# Side-chain substitutions in a minibinder against a bacterial acyltransferase

The starting design is a 71-residue helical minibinder modelled against a bacterial acyltransferase. All structures here are predictions, and every verdict on binding is computed from them rather than measured.

Target sequence: MITPSELISFPGGRLEIGNSVYINRGTTISAFKSVTIGNNCQIGTHCIITDNDLHSAEDHLARPESRPVVIEDDTWLGTRVIVLKGVTIGRGSSIGAGSVVTRSIPRHSIAAGVPARVIRRLETR

Starting binder: GKEIFSEEFFELMEQFEVFLQKRFSPEQAIEIFKVFFEIYKEQAKKSSPKEAEKAESVLARILRRLIKRAQ

This is the structural model for those sequences.
């Protein structure tokens, strides 16, 4: 179920969303190259998930660089989380509200902050 | 973050309770929520006393429900 949000796939880009994904209102997902959201993920309100640089088109001489974003199965993003290009958020992880995720997060982790840091790893199955 | 304890935040914390119950064991759900409770308690020190009190009350109530269901 996707509430009022913006899901943008540019020409040549791919946006893949798995089963049982809930994307809350106000969230923007931009795929210039590739954004993948796995199964059973829940994305909070007003998140920004992008595989591309967000800065202005003022520098038209430089081609925007894109690196794939992957949000693996069973991941929670709190409200107003920003996920930047090249990030993989590992399976079963939870990201605190207001976080800016600039680096990949291991599976089964709890992370938060600006920039986001791993605060707890949930061991074992 | 001065606006982190908005109505949206509390709506999402209720959703988070359900998400945890569906994906994690009762013990893990409690562990995860406790970690976030401590994170948000620290952030609440930077908010108004009224907002901090509301946030702590709502989060404590959710945590109590998670613990009760694990029994």
């Amino acid at each position: 179920m996707i509430t009022p949000s913006e899901l943008i796939s540019f020409p040549g880009g791919r946006l893949e969303i798995g089963n049982s994904v809930y994307i809350n209102r106000g969230t923007t997902i931009s795929a210039f190259k590739s954004v993948t959201i796995g199964n059973n993920c829940q994305i909070g309100t007003h998140c920004i998930i992008t595989d591309n640089d967000l800065h202005s088109a003022e520098d038209h001489l430089a081609r925007p660089e894109s690196r794939p974003v992957v949000i693996e199965d069973d991941t929670w993003l709190g409200t107003r989380v920003i996920v930047l290009k090249g990030v993989t958020i590992g399976r079963g992880s939870s990201i605190g509200a207001g976080s800016v995720v600039t680096r990949s997060i291991p599976r089964h982790s709890i992370a938060a902050g600006v920039p986001a840091r791993v605060i707890r790893r949930l061991e074992t199955r | 973050g001065k606006e982190i304890f908005s109505e949206e935040f509390f709506e999402l914390m209720e959703q988070f309770e359900v998400f945890l119950q569906k994906r994690f064991s009762p013990e893990q759900a409690i562990e995860i929520f406790k970690v976030f409770f401590e994170i948000y308690k620290e952030q609440a020190k930077k908010s108004s006393p009224k907002e901090a009190e509301k946030a702590e009350s709502v989060l404590a109530r959710i945590l109590r429900r998670l613990i009760k269901r694990a029994q």

Two binder helices lie against the target's loops and strands. On helix 1, L12, Q15, F16 and F19 gather around target W76, while E8, E11 and R23 form salt bridges with target R80, R25 and D74, respectively. On helix 2, I32, V35 and F36 cover target I110, and Y40 reaches target A97.

Each design alters the running best, initially this starting binder, and is compared with it. All substitutions are in the binder.

## Design 1: L12P, F19W, Q28H

With L12P, F19W and Q28H, predicted affinity falls sharply. The model finds no reliable pose, so the new contacts are unknown. Proline may distort helix 1 where L12 meets target G44, W76 and T79, and tryptophan may crowd the site F19 fills beside target W76. Q28 only grazes target E123.

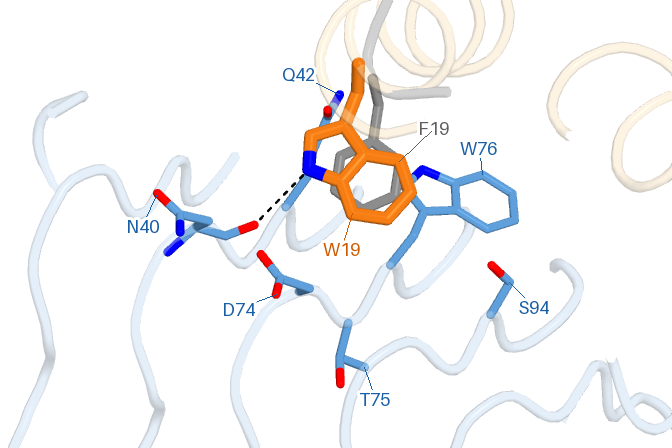
F19W near target Q42, D74 and W76, with the old side chain gray, the new one orange and target residues blue. Only one of the repeated predictions is pictured each time, with dashes for its possible hydrogen bonds; only those that persist from model to model count as bonds in the text.

## Design 2: E8H, R23L

Predicted affinity falls steeply under E8H and R23L, and the binder cannot be placed with confidence. E8 normally pairs with target R80 and hydrogen-bonds to target H46, while R23 pairs with target D74. Removing both charges plausibly loosens helix 1 at both ends.

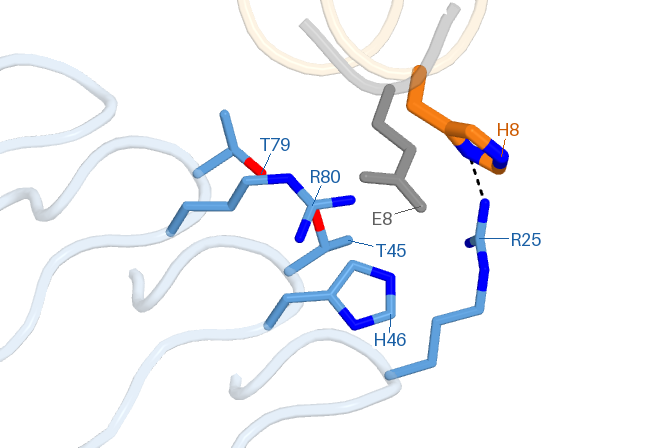
E8H with target R25, T45, H46 and R80.

## Design 3: M13L, Q15T, R23N

M13L, Q15T and R23N bring a large fall in predicted affinity and leave the pose uncertain. Threonine may be too short for Q15's hydrogen bonds to target N24 and Q42, and asparagine has no charge to offer target D74. M13 has little contact to lose, just brushing target W76.

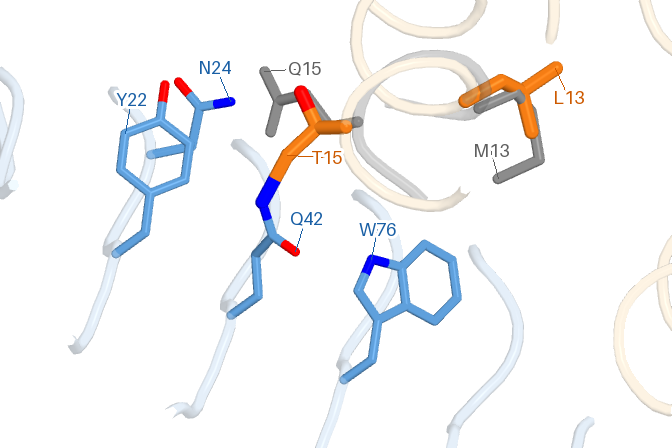
Q15T and M13L with target N24, Q42 and W76.

## Design 4: E11D, Q15G

When E11D joins Q15G, predicted affinity falls a long way. The shorter D11 loses the salt bridge to target R25. G15 hardly reaches target Q42 and gives up glutamine's hydrogen bonds; glycine also tends to destabilize helices. Binder M13 and F36 gain contact with target W76, but E8 lets go of target H46.

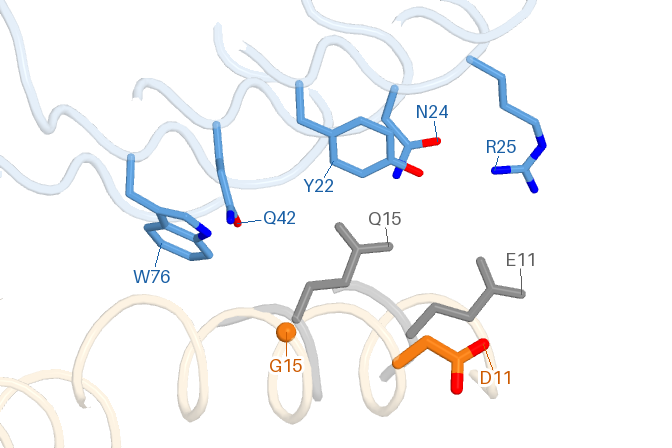
Q15G and E11D with target N24, R25, Q42 and W76.

## Design 5: L12E, R23Q, F24N

The combination of L12E, R23Q and F24N makes predicted affinity fall heavily. E12 gains hydrogen bonds to target T45 and T79, though both it and Q15 lose their packing against target W76. Q23 forfeits the salt bridge to target D74 and the hydrogen bond to target N40. Position 24 loses its faint contact with target G92 and L122. The losses apparently outweigh the new bonds.

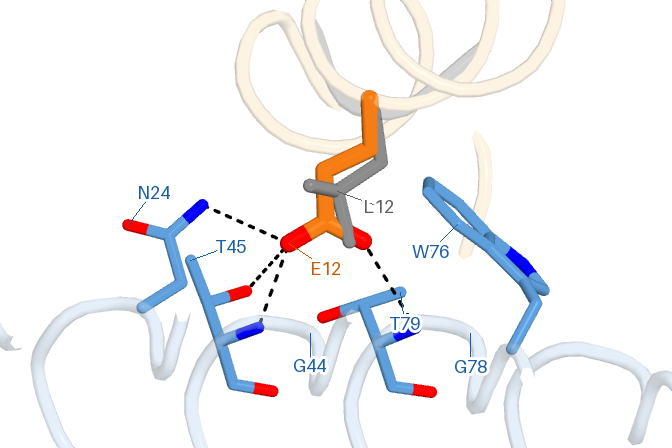
L12E with target G44, T45, W76 and T79.

## Design 6: F9V, F19I, F36D

F9V, F19I and F36D send predicted affinity far down, with no dependable pose. Each removes a ring from the interface: F9 from target A97, F19 from target W76 and its neighbours, and F36 from target S94, I95, G96 and I110. Burying aspartate's charge on that last patch is probably costly.

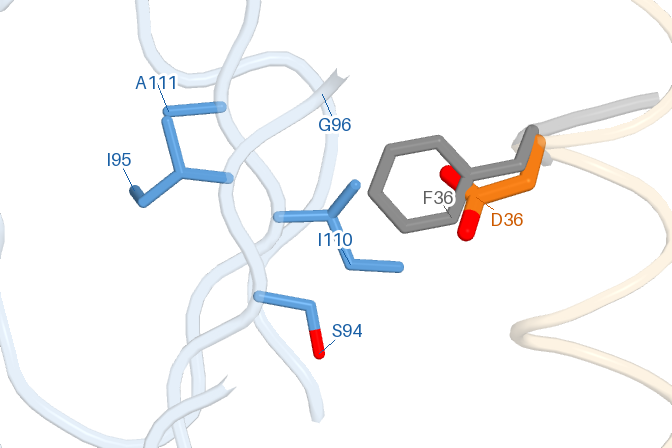
F36D, overlaid on the earlier design's pose, with target S94, I95, G96 and I110.

## Design 7: R23I, Y40N

For R23I with Y40N, the fall in predicted affinity is large. I23 still rests against target N40 and D74 but cannot make arginine's polar bonds. The small asparagine at binder position 40 loses tyrosine's packing and backbone hydrogen bond at target A97. Binder E8 also loses its bond to target H46.

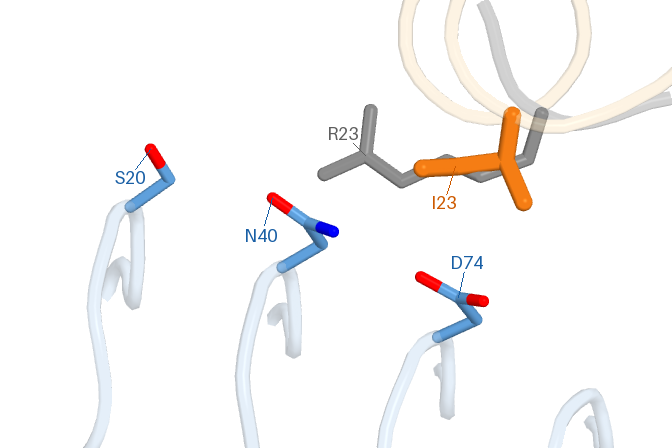
R23I with target S20, N40 and D74.

## Design 8: R23H, V35A, E38N

Predicted affinity falls markedly with R23H, V35A and E38N, and no trustworthy pose emerges. Histidine, short and mostly neutral, is probably a poor replacement for arginine opposite target D74. Alanine offers less surface than V35 lays against target I110 and R120. E38 has no lasting target contact.

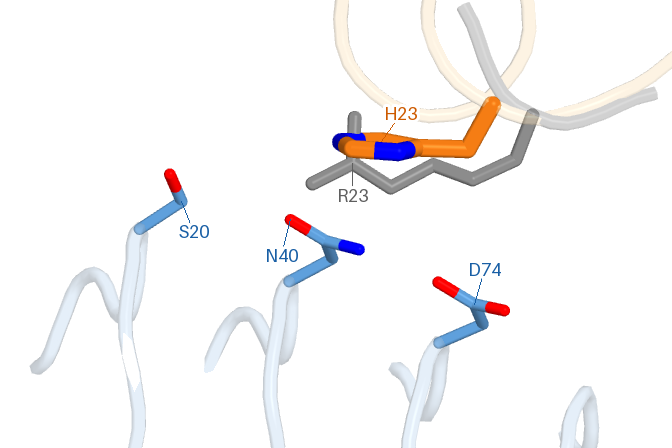
R23H with target S20, N40 and D74.

## Design 9: E8K, F19L, Y40M

E8K, F19L and Y40M together make predicted affinity fall steeply, leaving the binder's placement unresolved. Lysine puts positive charge where E8 pairs with target R80, so repulsion is plausible. Leucine lacks the flat face F19 presents to target W76, and methionine lacks a hydroxyl to bond with the backbone of target A97.

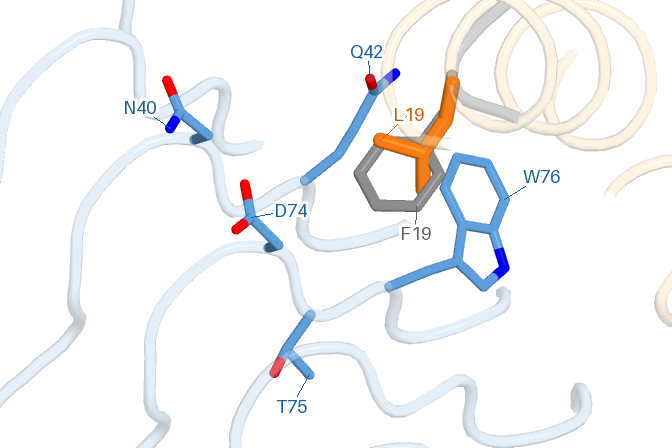
F19L, overlaid on the earlier design's pose, with target Q42, D74, T75 and W76.

## Design 10: F16I, F19Q, F24H

A large fall in predicted affinity follows F16I, F19Q and F24H, again without a credible pose. F16 and F19 both lean on target W76, so losing both rings may dismantle the packing around it. F24 makes only glancing contact with target G92 and L122.

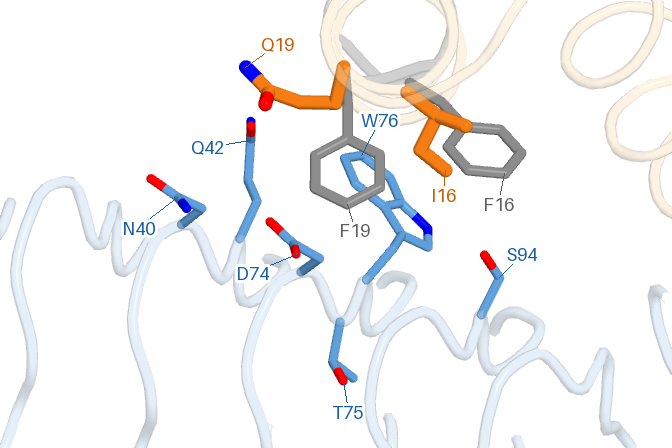
F19Q and F16I, overlaid on the earlier design's pose, with target Q42, W76 and S94.

## Design 11: L12E, F24R

With L12E and F24R, predicted affinity rises. E12 keeps leucine's packing on target G44 and T79, gives up target W76, and hydrogen-bonds to the backbone of target T45 and T79. R24 turns a marginal loop position into a real contact, packing on target G92 and bonding to the backbone of target D74 and G92. Binder F16 loses target S94, and F19 loses target D74 and T75.

Carboxylates suit exposed backbone NH groups and arginine suits backbone carbonyls, which may explain the gain. L12E also appears in design 5, so its partners evidently matter, and neither substitution can take sole credit. Both carry forward into the new running best.

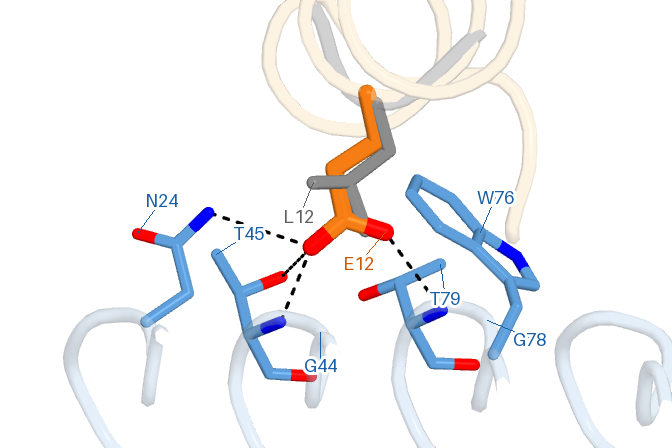
L12E with target G44, T45, W76 and T79.

## Design 12: E8D, K34R, A60G

Predicted affinity rises with E8D, K34R and A60G. In the running best, E8 packs and forms a salt bridge with target R25 and hydrogen-bonds to target H46; D8 keeps just the salt bridge. Position 34 in helix 2 and position 60 in helix 3 make no stable target contact before or after. The contacts do not explain the gain. All three substitutions join the running best.

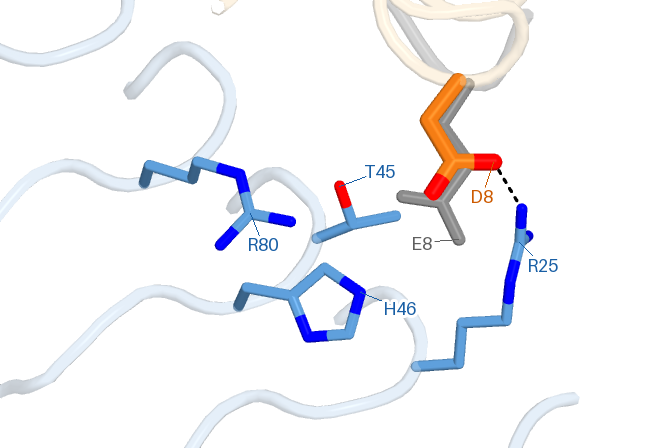
E8D with target R25, T45, H46 and R80.

## Design 13: F9I, E11L, S25D

F9I, E11L and S25D cause predicted affinity to fall sharply. I9 no longer reaches target A97, and uncharged L11 loses the salt bridge to target R25. Binder position 25 stays out of contact. Helix 1 seems to shift: M13 gains target W76 and F19 regains target D74, but E12 loses its bond to target T45 and R23 its packing on target N40.

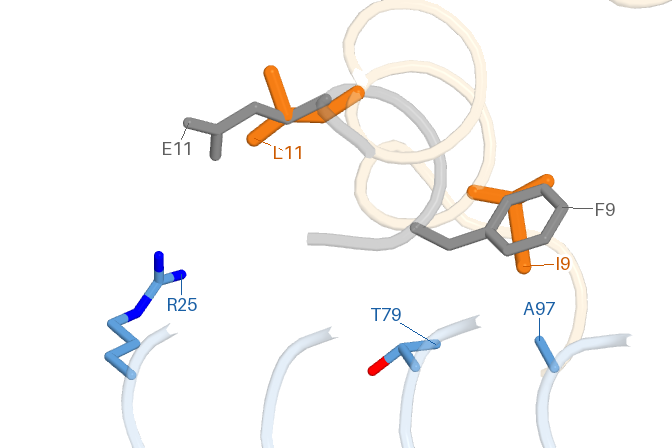
F9I and E11L with target R25, T79 and A97.

## Design 14: F16R, F33M, V35A

Under F16R, F33M and V35A, predicted affinity falls far below the running best. R16 still lies against target W76, but brings a charge into a probably sheltered site. A35 scarcely reaches target I110, and position 33 makes no steady target contact either way. Binder Q15 loses its bond to target Q42, while I4 and I39 gain packing on target G98 and A112, respectively.

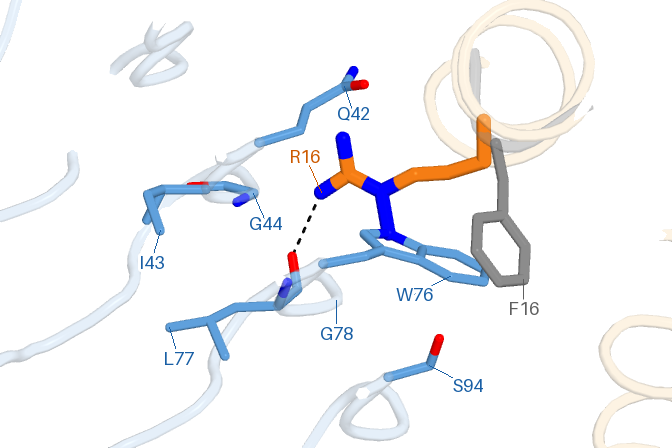
F16R with target Q42, W76 and S94.

## Design 15: D8R, F19N, I32F

D8R, F19N and I32F produce a steep fall in predicted affinity and no convincing pose. R8 may repel target R25, which D8 attracts. Asparagine is small and polar for F19's site on target Q42 and W76, and phenylalanine may overfill I32's place against target I110 and L122.

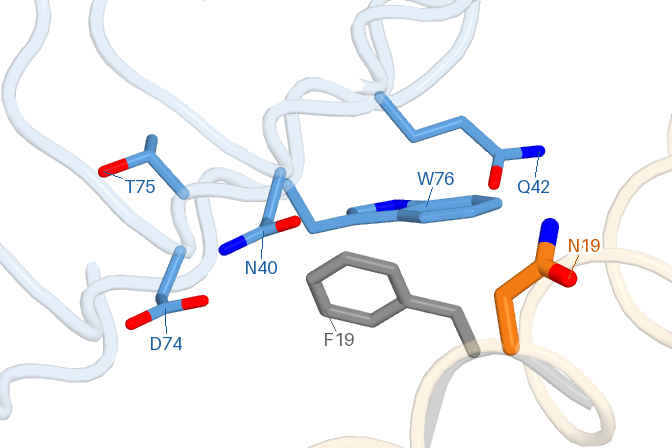
F19N, overlaid on the earlier design's pose, with target Q42, D74 and W76.

## Design 16: I4L, Q43N

I4L and Q43N leave predicted affinity essentially unchanged. L4, in the N-terminal loop, settles on target A97, which I4 only skims, and binder K2 gains contact with target R80. Position 43 has no steady target contact as either residue. These peripheral changes seem to matter little, and neither is kept.

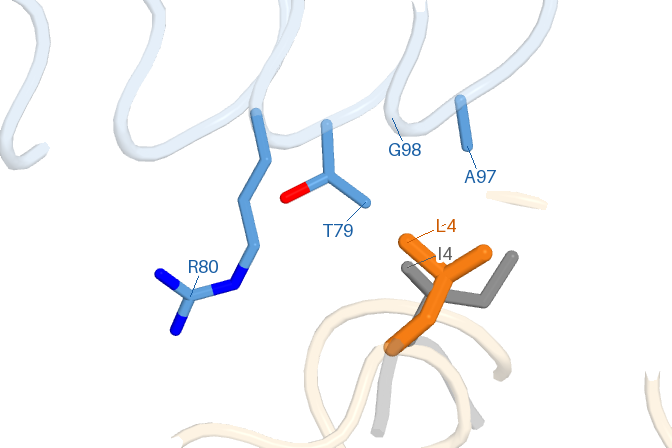
I4L with target R80, A97 and G98.

## Design 17: I32S, F36K

Predicted affinity falls with I32S and F36K. S32 retains only a trace of isoleucine's contact with target I110 and L122. K36 hydrogen-bonds to target S94 and still packs on it and target I110, but loses target I95 and G96. Binder F16, F19 and E31 gain some packing, which apparently cannot replace the lost hydrophobic cover.

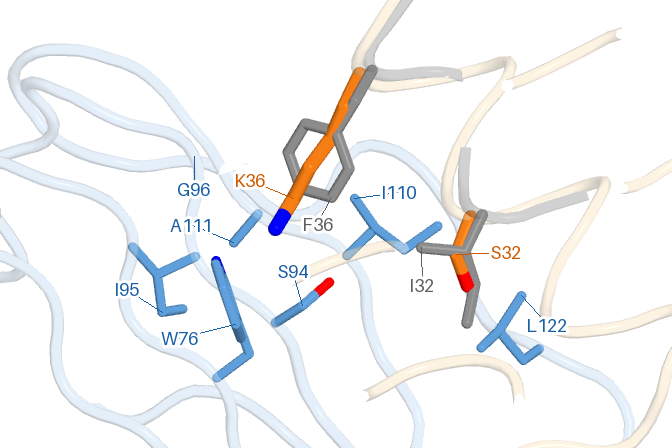
F36K and I32S with target S94, I95, G96, I110 and L122.

## Design 18: E12M, F16Y

With E12M and F16Y, predicted affinity falls substantially. M12 packs on target G44, W76 and T79 but loses glutamate's backbone hydrogen bonds. Y16 stays on target W76 and adds a hydrogen bond to target S94, while binder M13 also gains target W76. The lost bonds at position 12 may be responsible, though a poorly accommodated hydroxyl at 16 could contribute.

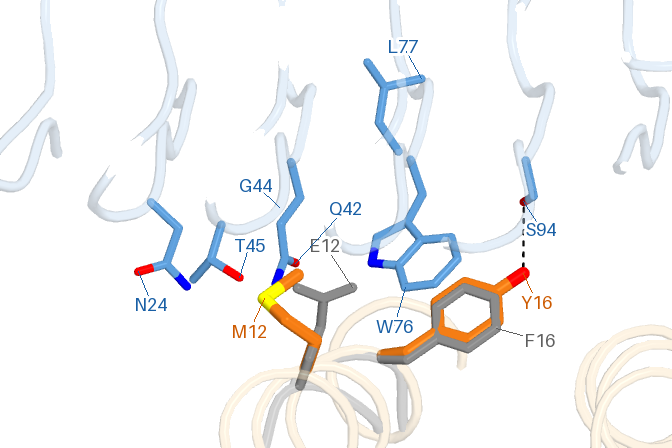
E12M and F16Y with target G44, T45, W76 and S94.

## The best design

Design 12 is the best overall, carrying E8D, L12E, F24R, K34R and A60G. Its predicted affinity is far above that of the starting binder, and its interface is modelled with confidence.

Best binder: GKEIFSEDFFEEMEQFEVFLQKRRSPEQAIEIFRVFFEIYKEQAKKSSPKEAEKAESVLGRILRRLIKRAQ

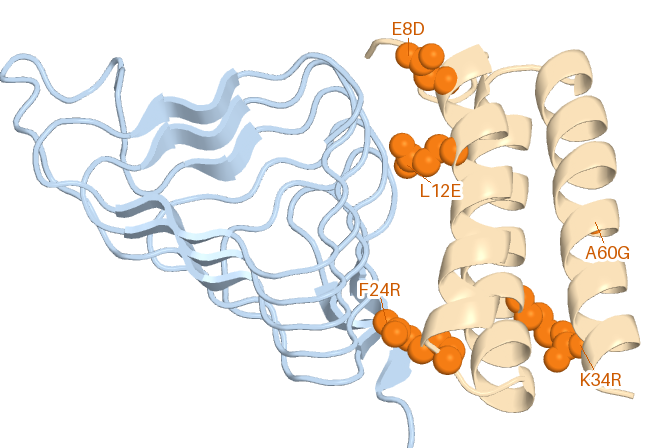
The whole final complex, with the target pale blue, the binder pale orange and side chains that differ from the start as orange spheres.

## What this target wants from a binder

Substitutions always come in groups here, so preferences at single positions are inferences.

The predictions favor a hydrophobic centre. Binder F16 and F19 pack against target W76, while I32, V35 and F36 cover target I110. Toward the edges, F9 and Y40 meet target A97, and I39 meets target I119.

Around this centre, they favor well-matched polar groups. Acidic residues at binder positions 8 and 11 face target R25, Q15 bonds to target N24 and Q42, R23 pairs with target D74, and E31 pairs with target R120. Glutamate at 12 and arginine at 24, favored as a pair, bond to the target's loop backbone.

Predicted affinity falls in every design that replaces F19 or R23, puts a basic residue at 8, shortens Q15 or V35, or introduces charge at 16 or 36. The predictions favor avoiding those changes, keeping the hydrophobic centre intact, and adding hydrogen bonds to the target's exposed backbone while preserving the salt bridges at both ends of helix 1.